The target is a DUF3013 domain-containing protein from Ligilactobacillus.

Target sequence: MAKENLLTYLQAGLAKLDFDGDLDLSWQKTERTFTLELTFYAQNLAGQEIIDASGVDSDQEIISFVDAILLYDEQKPAEFDTADYLACLPFAGKAGWTKQQAAGFLAYLQEVVDNGQADLLDFLNEESETIFELKFDEEQLAKWVAKQNLSGNLAYPKF

Starting minibinder: MSEEERRKKKIRETIQQALDYLAKDPELYEKFPPSMKAYYEAYKEAEARGEIYDKPDLSYYEAFLAEVLEFIRKNIGKYLVKVN

Modelled complex:
Amino acid sequence: MAKENLLTYLQAGLAKLDFDGDLDLSWQKTERTFTLELTFYAQNLAGQEIIDASGVDSDQEIISFVDAILLYDEQKPAEFDTADYLACLPFAGKAGWTKQQAAGFLAYLQEVVDNGQADLLDFLNEESETIFELKFDEEQLAKWVAKQNLSGNLAYPKF
Amino acid sequence: MSEEERRKKKIRETIQQALDYLAKDPELYEKFPPSMKAYYEAYKEAEARGEIYDKPDLSYYEAFLAEVLEFIRKNIGKYLVKVN
Repeated sequence: MAKENLLTYLQAGLAKLDFDGDLDLSWQKTERTFTLELTFYAQNLAGQEIIDASGVDSDQEIISFVDAILLYDEQKPAEFDTADYLACLPFAGKAGWTKQQAAGFLAYLQEVVDNGQADLLDFLNEESETIFELKFDEEQLAKWVAKQNLSGNLAYPKF
Repeated sequence: MSEEERRKKKIRETIQQALDYLAKDPELYEKFPPSMKAYYEAYKEAEARGEIYDKPDLSYYEAFLAEVLEFIRKNIGKYLVKVN
């Protein structure tokens, strides 16, 4: 029997997302963080020269793009560089998130991956598109959260 | 056109398109180092006259692309850049 907490709720919701790439949720117990890694794939049919954020220049037939969302304990702020993440979202220590917050996050994430995949394909297929980046809008996230009619809390998991 | 000139043109166009993208955000534009701001302003002035703003050396453009990519990394985060 799986216990319902922030981690297990998110894992179950991520498994239901309609996304052809990879989603990997990991828990850093010492840091009291979760990292959601998103990997997008697309074919580079034109064999275009692509440079990533690490400076790697490639014309590989399959392009991958990796980004991450950090969930952090607002009561134990960790040192992190926001440039490393698409977004950094707080949770309320041991209380975690509300179900409304988690459900809203998962609903918004579907939009994020849909838009990201479409934008990556446009980037690869349109000559005028020079830079690709994922977009994550915390105001839009808040709108999705507000739409959720759910009560209750998803506590931070016990180690 | 020589291979070197073709490569220089590709990198020049990549830089100019990247700078156009970045300058759409006034907060990013205010963060441009003097070299990037000077290039951008000269490039846009030449464009307004219907002229191509160009430099003689491929090595200039290779070094400047590295500078632009470093700016992107520090101020935007994860990205892909296409060199056409």

All structures and binding outcomes here are computer predictions, not measurements.

## Variant 1

Problem: What do L69R, in the binder's fourth helix, and L80Y, in its strand, do?

Solution: The variant ranks worse, with no reliable pose. Leu69 originally packs against target Ile51, and Leu80 against target Ile50, Asp52, Phe65, Phe123 and Phe132. Charge or extra bulk may suit these largely hydrophobic surfaces poorly.

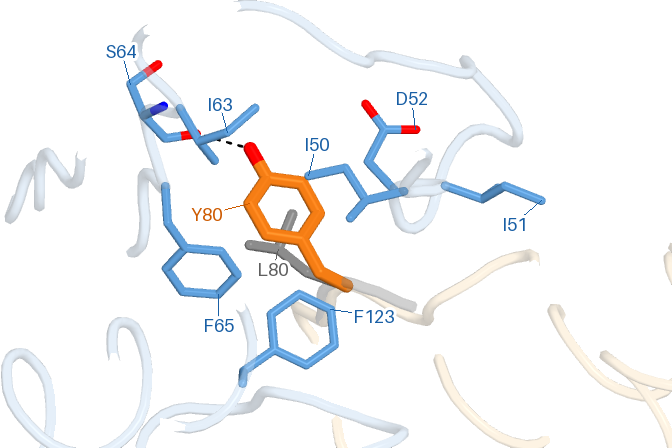
L80Y near target Ile50, Phe65 and Phe123, with the old side chain gray, the new one orange and the target blue. The close-ups each come from a single predicted structure, whose polar contacts are dashed; the discussion ignores those that don't recur across predictions.

## Variant 2

Problem: How does the binder respond to Y79N, just before the strand, and K82H, within it?

Solution: It ranks worse and cannot be placed confidently. In the baseline, Tyr79 rests on target Asp52 and Ala53, while Lys82 hydrogen-bonds to the backbone of target Phe123, Glu126 and Glu129. Histidine may lack that reach, though either substitution could be responsible.

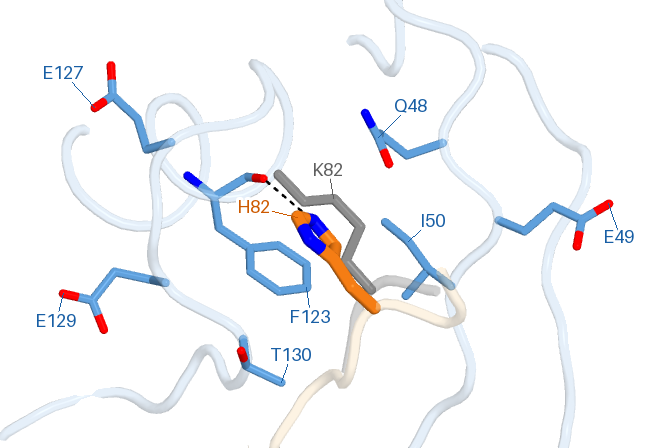
K82H near target Gln48, Phe123 and Glu129.

## Variant 3

Problem: What follows from R7V, in the first helix, with Y79E?

Solution: The ranking is about the same, and the baseline stays. Val7 loses arginine's salt bridge to target Glu49, but binder Lys10 forms one instead, perhaps compensating. Glu79 keeps the backbone hydrogen bond to target Ala53 and packs on Ala53 and Ile131.

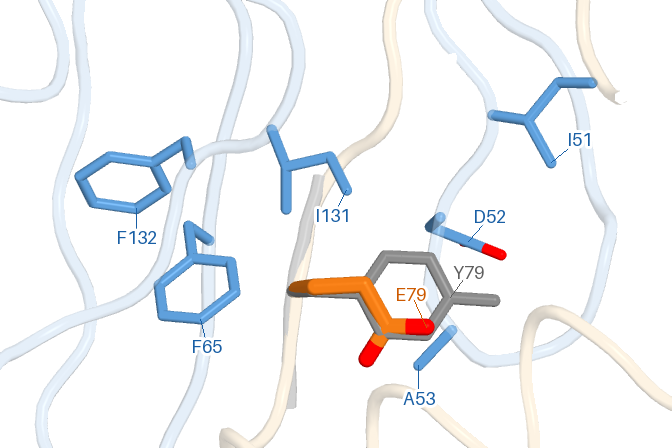
Y79E near target Ala53 and Ile131.

## Variant 4

Problem: Can the strand take L80E and K82R?

Solution: This pair ranks worse, and its placement is uncertain. Glutamate puts a charge where leucine meets the target's phenylalanines, a plausible cost. Arginine stays positive but may not reproduce lysine's backbone bonds.

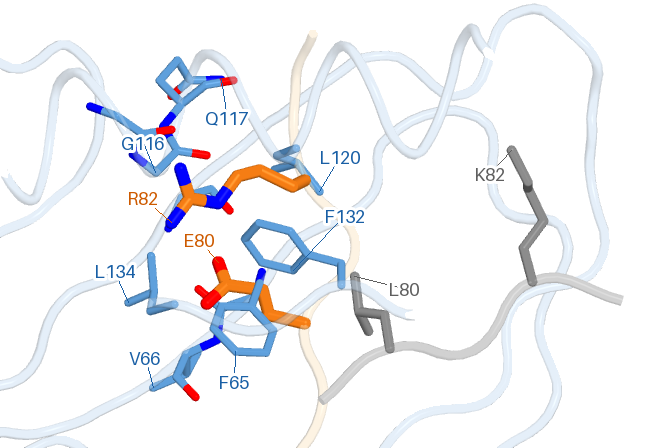
K82R and L80E, overlaid on the earlier pose, with target Phe65, Leu120 and Phe132.

## Variant 5

Problem: What about S59A, in the fourth helix, with Y79F?

Solution: The variant ranks far better and becomes the baseline. Position 59 has no lasting target contact either way, though alanine generally favors helices. Phe79 still packs on target Asp52 and Ala53, without the backbone bond. Elsewhere, binder Lys24 gains a salt bridge to target Glu129, and Lys10 replaces Arg7 at target Glu49. These shifts do not clearly explain so large a gain.

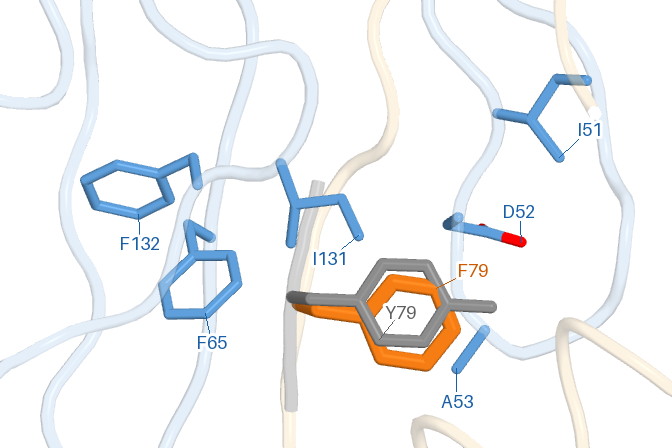
Y79F near target Asp52 and Ala53.

## Variant 6

Problem: Do Q17N, in the first helix, and V83F, just past the strand, matter?

Solution: The ranking barely moves, so neither is kept. Asn17 touches target Thr130 as glutamine does. Phe83 retains valine's packing on target Glu49 and Ile51 but loses contact with Gln48 and Ile50.

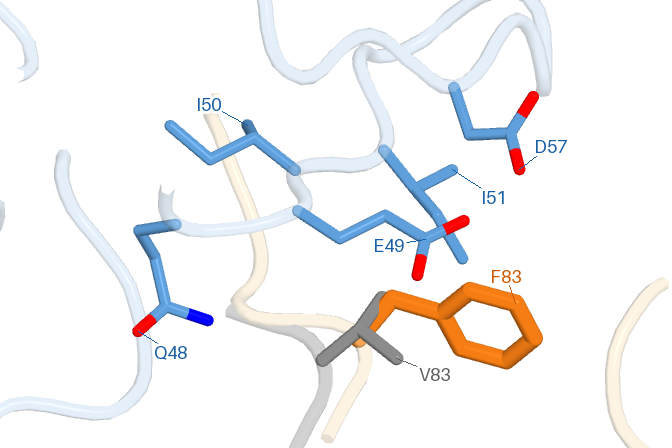
V83F near target Glu49 and Ile51.

## Variant 7

Problem: How do K82V and V83T fare?

Solution: They rank far worse. Val82 keeps its backbone bond to target Thr130 but cannot replace lysine's side-chain hydrogen bonds to target Phe123, Glu126 and Ser128. The more polar Thr83 stops packing on target Glu49 and Ile50. Both losses may count.

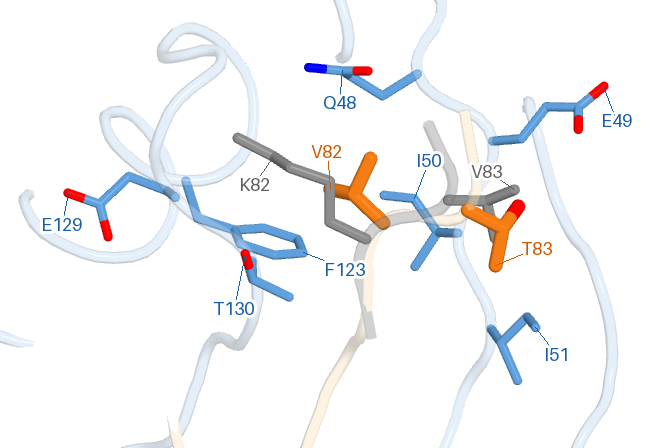
K82V and V83T near target Glu49, Ile51 and Phe123.

## Variant 8

Problem: What happens when T14S and Q17N shorten side chains in the first helix?

Solution: The result ranks far worse. Position 14 only grazes the target, at Ile51 before and Thr130 after, and Asn17 still meets Thr130. Binder Tyr21 and Lys24 lose target Glu129, but they also do so in variant 6, leaving the drop largely unexplained.

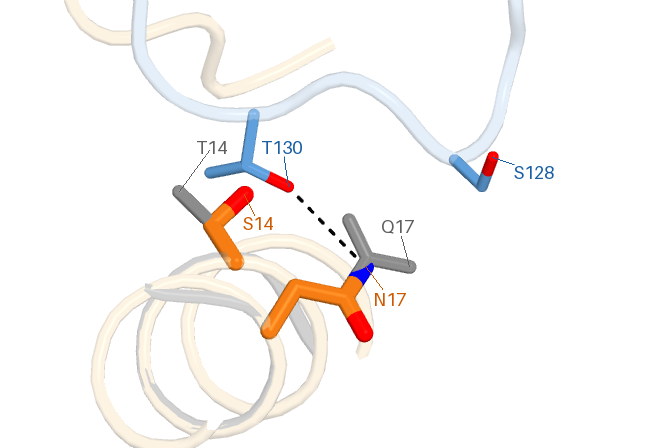
Q17N and T14S near target Ser128 and Thr130, with the old binder overlaid on the new pose.

## Variant 9

Problem: How does the fourth helix handle L65F and I72M?

Solution: The design ranks better, and both substitutions enter the baseline. Binder Leu65 only brushes target Ile51, whereas phenylalanine packs against it, plausibly covering more of this hydrophobic residue. Met72 keeps isoleucine's contact with target Ile131, and binder Phe79 regains its backbone bond to target Ala53.

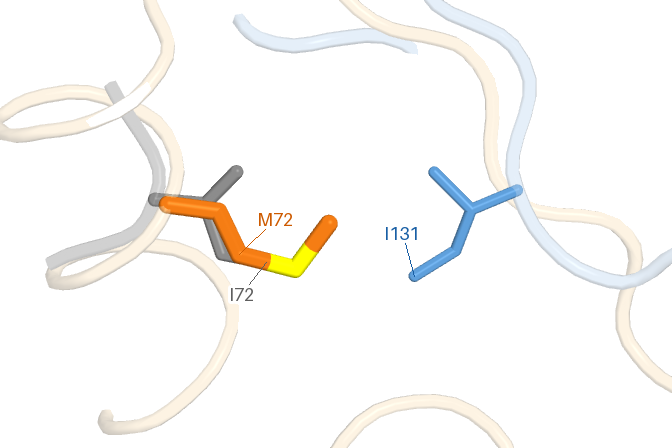
I72M beside target Ile131.

## Variant 10

Problem: Where do Q17L and the fourth-helix substitution I76K leave the design?

Solution: It ranks worse. Leu17 packs on target Thr130 but loses the hydrogen bond glutamine makes in this baseline. Lys76 adds a salt bridge to isoleucine's packing on target Glu133, so a new charge pair does not guarantee a gain.

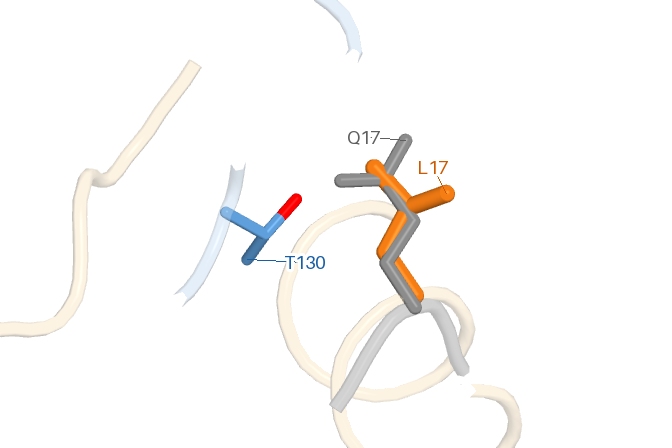
Q17L beside target Thr130.

## Variant 11

Problem: What do M72F and K74R, both in the fourth helix, bring?

Solution: They rank worse. Position 72 still packs on target Ile131, and position 74 still only skims target Ala83. The contacts offer no explanation, though a rigid ring may fit less easily than methionine.

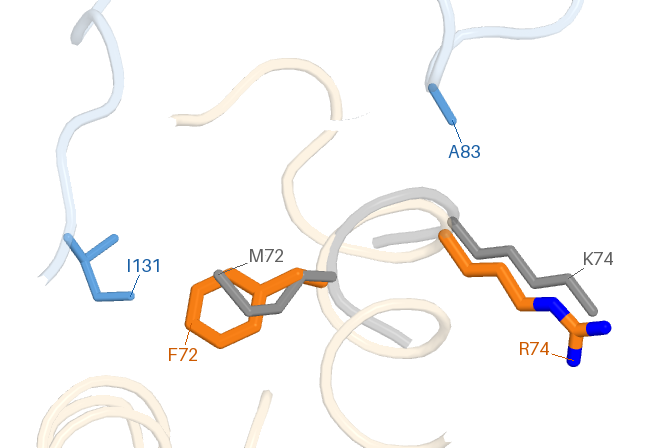
M72F and K74R with target Ile131 and Ala83.

## Variant 12

Problem: How does K82V do alongside K74N?

Solution: The combination ranks worse. Position 74 remains marginal to the interface. Val82 packs on target Gln48, Ile50 and Phe123 but forfeits lysine's hydrogen bonds to target Gln48, Phe123, Glu126 and Glu129. As in variant 7, packing seems a poor replacement.

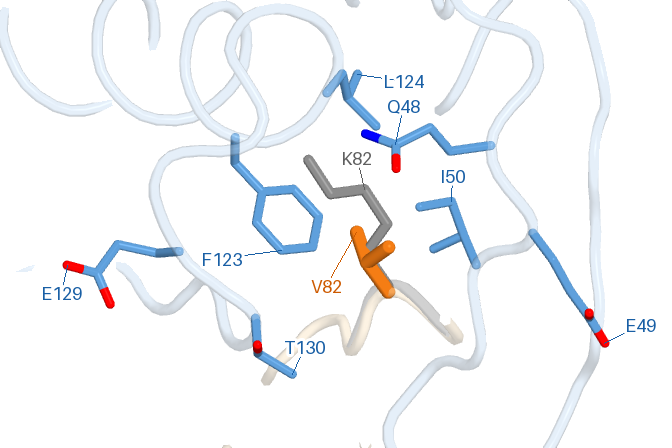
K82V near target Gln48, Ile50 and Phe123.

## Variant 13

Problem: What if L80F and K82Y put rings on the strand?

Solution: The variant ranks far worse. Phe80 keeps leucine's contacts and also reaches target Ile63, Ser64 and Leu120, while Tyr82 loses lysine's side-chain hydrogen bonds. Either the wider packing cannot offset that loss, or the ring crowds the site.

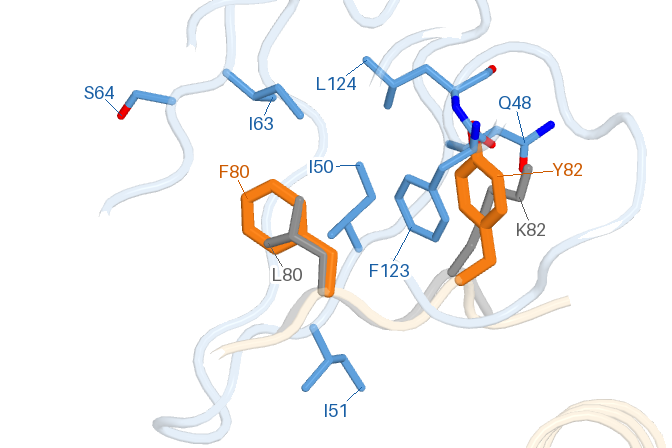
L80F and K82Y near target Ile50, Ile63 and Phe123.

## Variant 14

Problem: What comes of Y21L, in the first helix, with F79S?

Solution: It ranks far worse, and no dependable pose emerges. Baseline Tyr21 packs on target Ile131 and Glu133 and hydrogen-bonds to Glu133, a bond leucine's side chain cannot make. Serine also offers less surface than Phe79 to target Ala53.

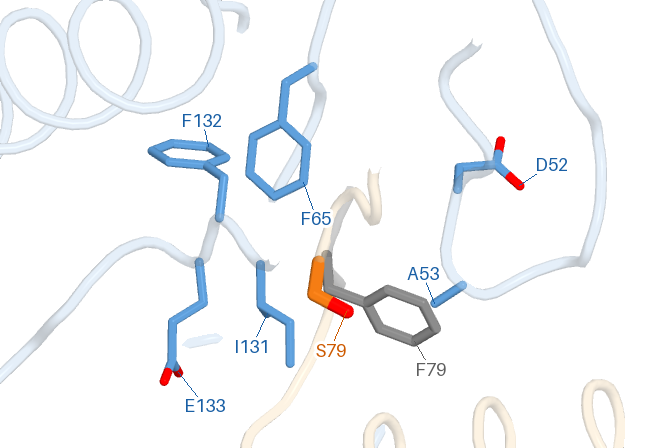
F79S near target Asp52, Ala53 and Ile131.

## Variant 15

Problem: How do K78N and F79M affect the loop before the strand?

Solution: They rank worse. Asn78 stays on target Phe65 and bonds to the backbone of Val66, but leaves Asp67, whose negative charge may favor lysine. Met79 holds target Ala53 and reaches Ile131, while binder Met72 loses Ile131.

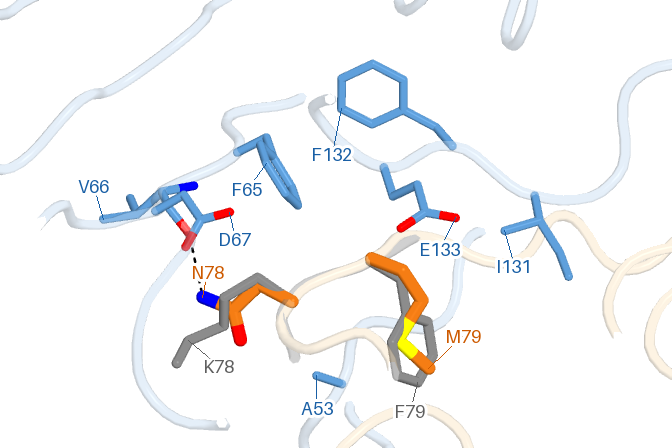
F79M and K78N near target Ala53, Val66 and Asp67.

## Variant 16

Problem: What is the effect of M72L with F79L?

Solution: The pair ranks far worse. Leu72 still touches target Ile131. Leu79 packs on target Ala53 and Glu133 without the backbone bond to Ala53. Variant 5 also lacks that bond, so its loss is an incomplete explanation.

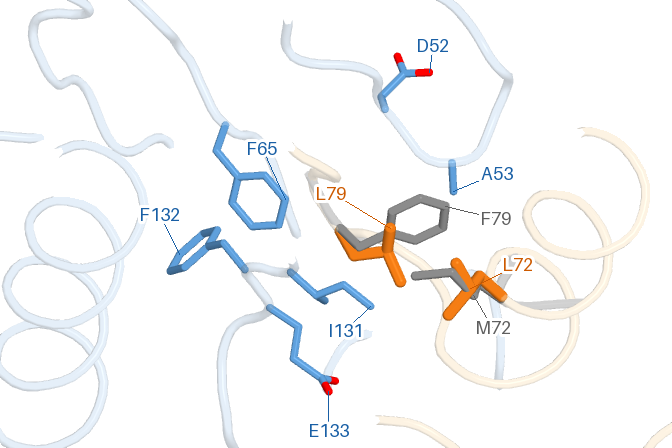
F79L and M72L near target Ala53, Ile131 and Glu133.

## Variant 17

Problem: How do Q17N and V83F perform on the current baseline?

Solution: They rank better and are adopted. Asn17 packs on target Thr130 without glutamine's hydrogen bond, and Phe83 keeps valine's contacts with target Glu49 and Ile51. Binder Val81 and Lys82 gain packing on target Ile131 and Thr130, respectively, perhaps seating the strand more snugly. This pair is neutral in variant 6, so its value appears to depend on L65F, I72M or both.

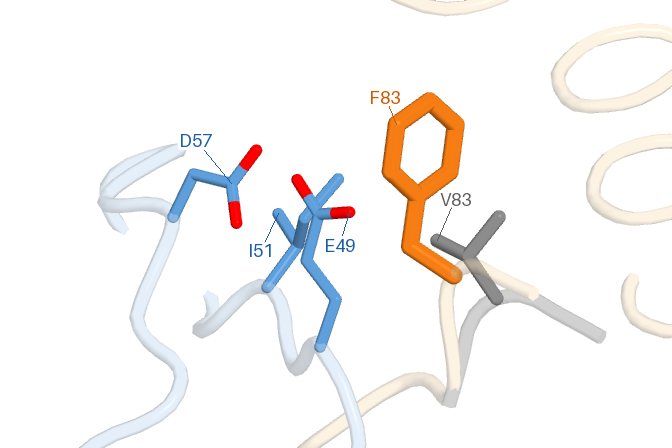
V83F near target Glu49, Ile51 and Asp57.

## Variant 18

Problem: What do M72G and F83L do?

Solution: The variant ranks worse. Gly72 gives up the packing on target Ile131, and glycine tends to destabilize helices. Leu83 preserves phenylalanine's contacts with target Glu49 and Ile51, making position 72 the likelier cause.

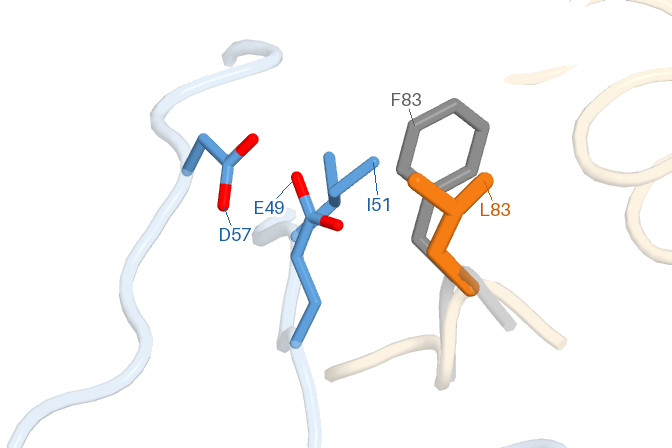
F83L near target Glu49 and Ile51.

## What the predictions favor

The best design is variant 17, which carries Q17N, S59A, L65F, I72M, Y79F and V83F. It ranks far better than the start, with a confidently predicted interface.

Final sequence: MSEEERRKKKIRETIQNALDYLAKDPELYEKFPPSMKAYYEAYKEAEARGEIYDKPDLAYYEAFFAEVLEFMRKNIGKFLVKFN

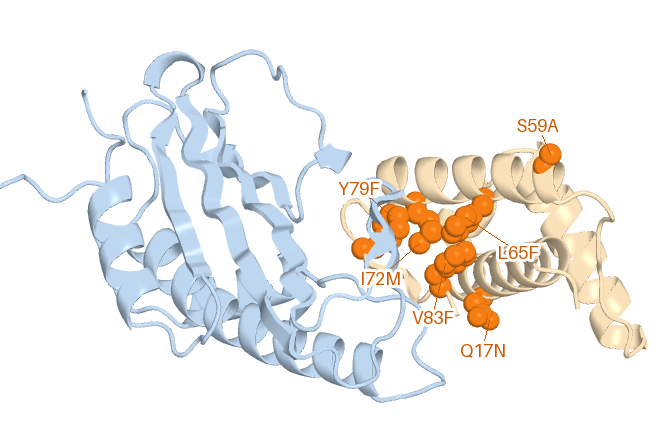
The final complex, with the target pale blue, the binder pale orange and changed side chains as orange spheres.

The modelled interface centers on binder residues 79 to 83, whose backbone pairs with target Glu49, Ile51, Ala53, Thr130 and Phe132. The predictions favor leucine at 80, among the target's hydrophobic side chains, and lysine at 82, reaching the backbone of target Phe123, Glu126 and Glu129. Every variant that replaces either ranks worse.

Around this strand, they favor binder phenylalanines at 65 and 83 on target Ile51, phenylalanine at 79 on target Ala53, and methionine at 72 on target Ile131. Binder Tyr21 hydrogen-bonds to target Glu133, Asn17 rests on target Thr130, and Lys10 and Lys78 meet target Glu49 and Asp67.

The predictions argue against charge or rings at 80, losing the hydrogen bonds at 82, and glycine at 72. Because substitutions come in pairs, these single-position preferences remain inferences.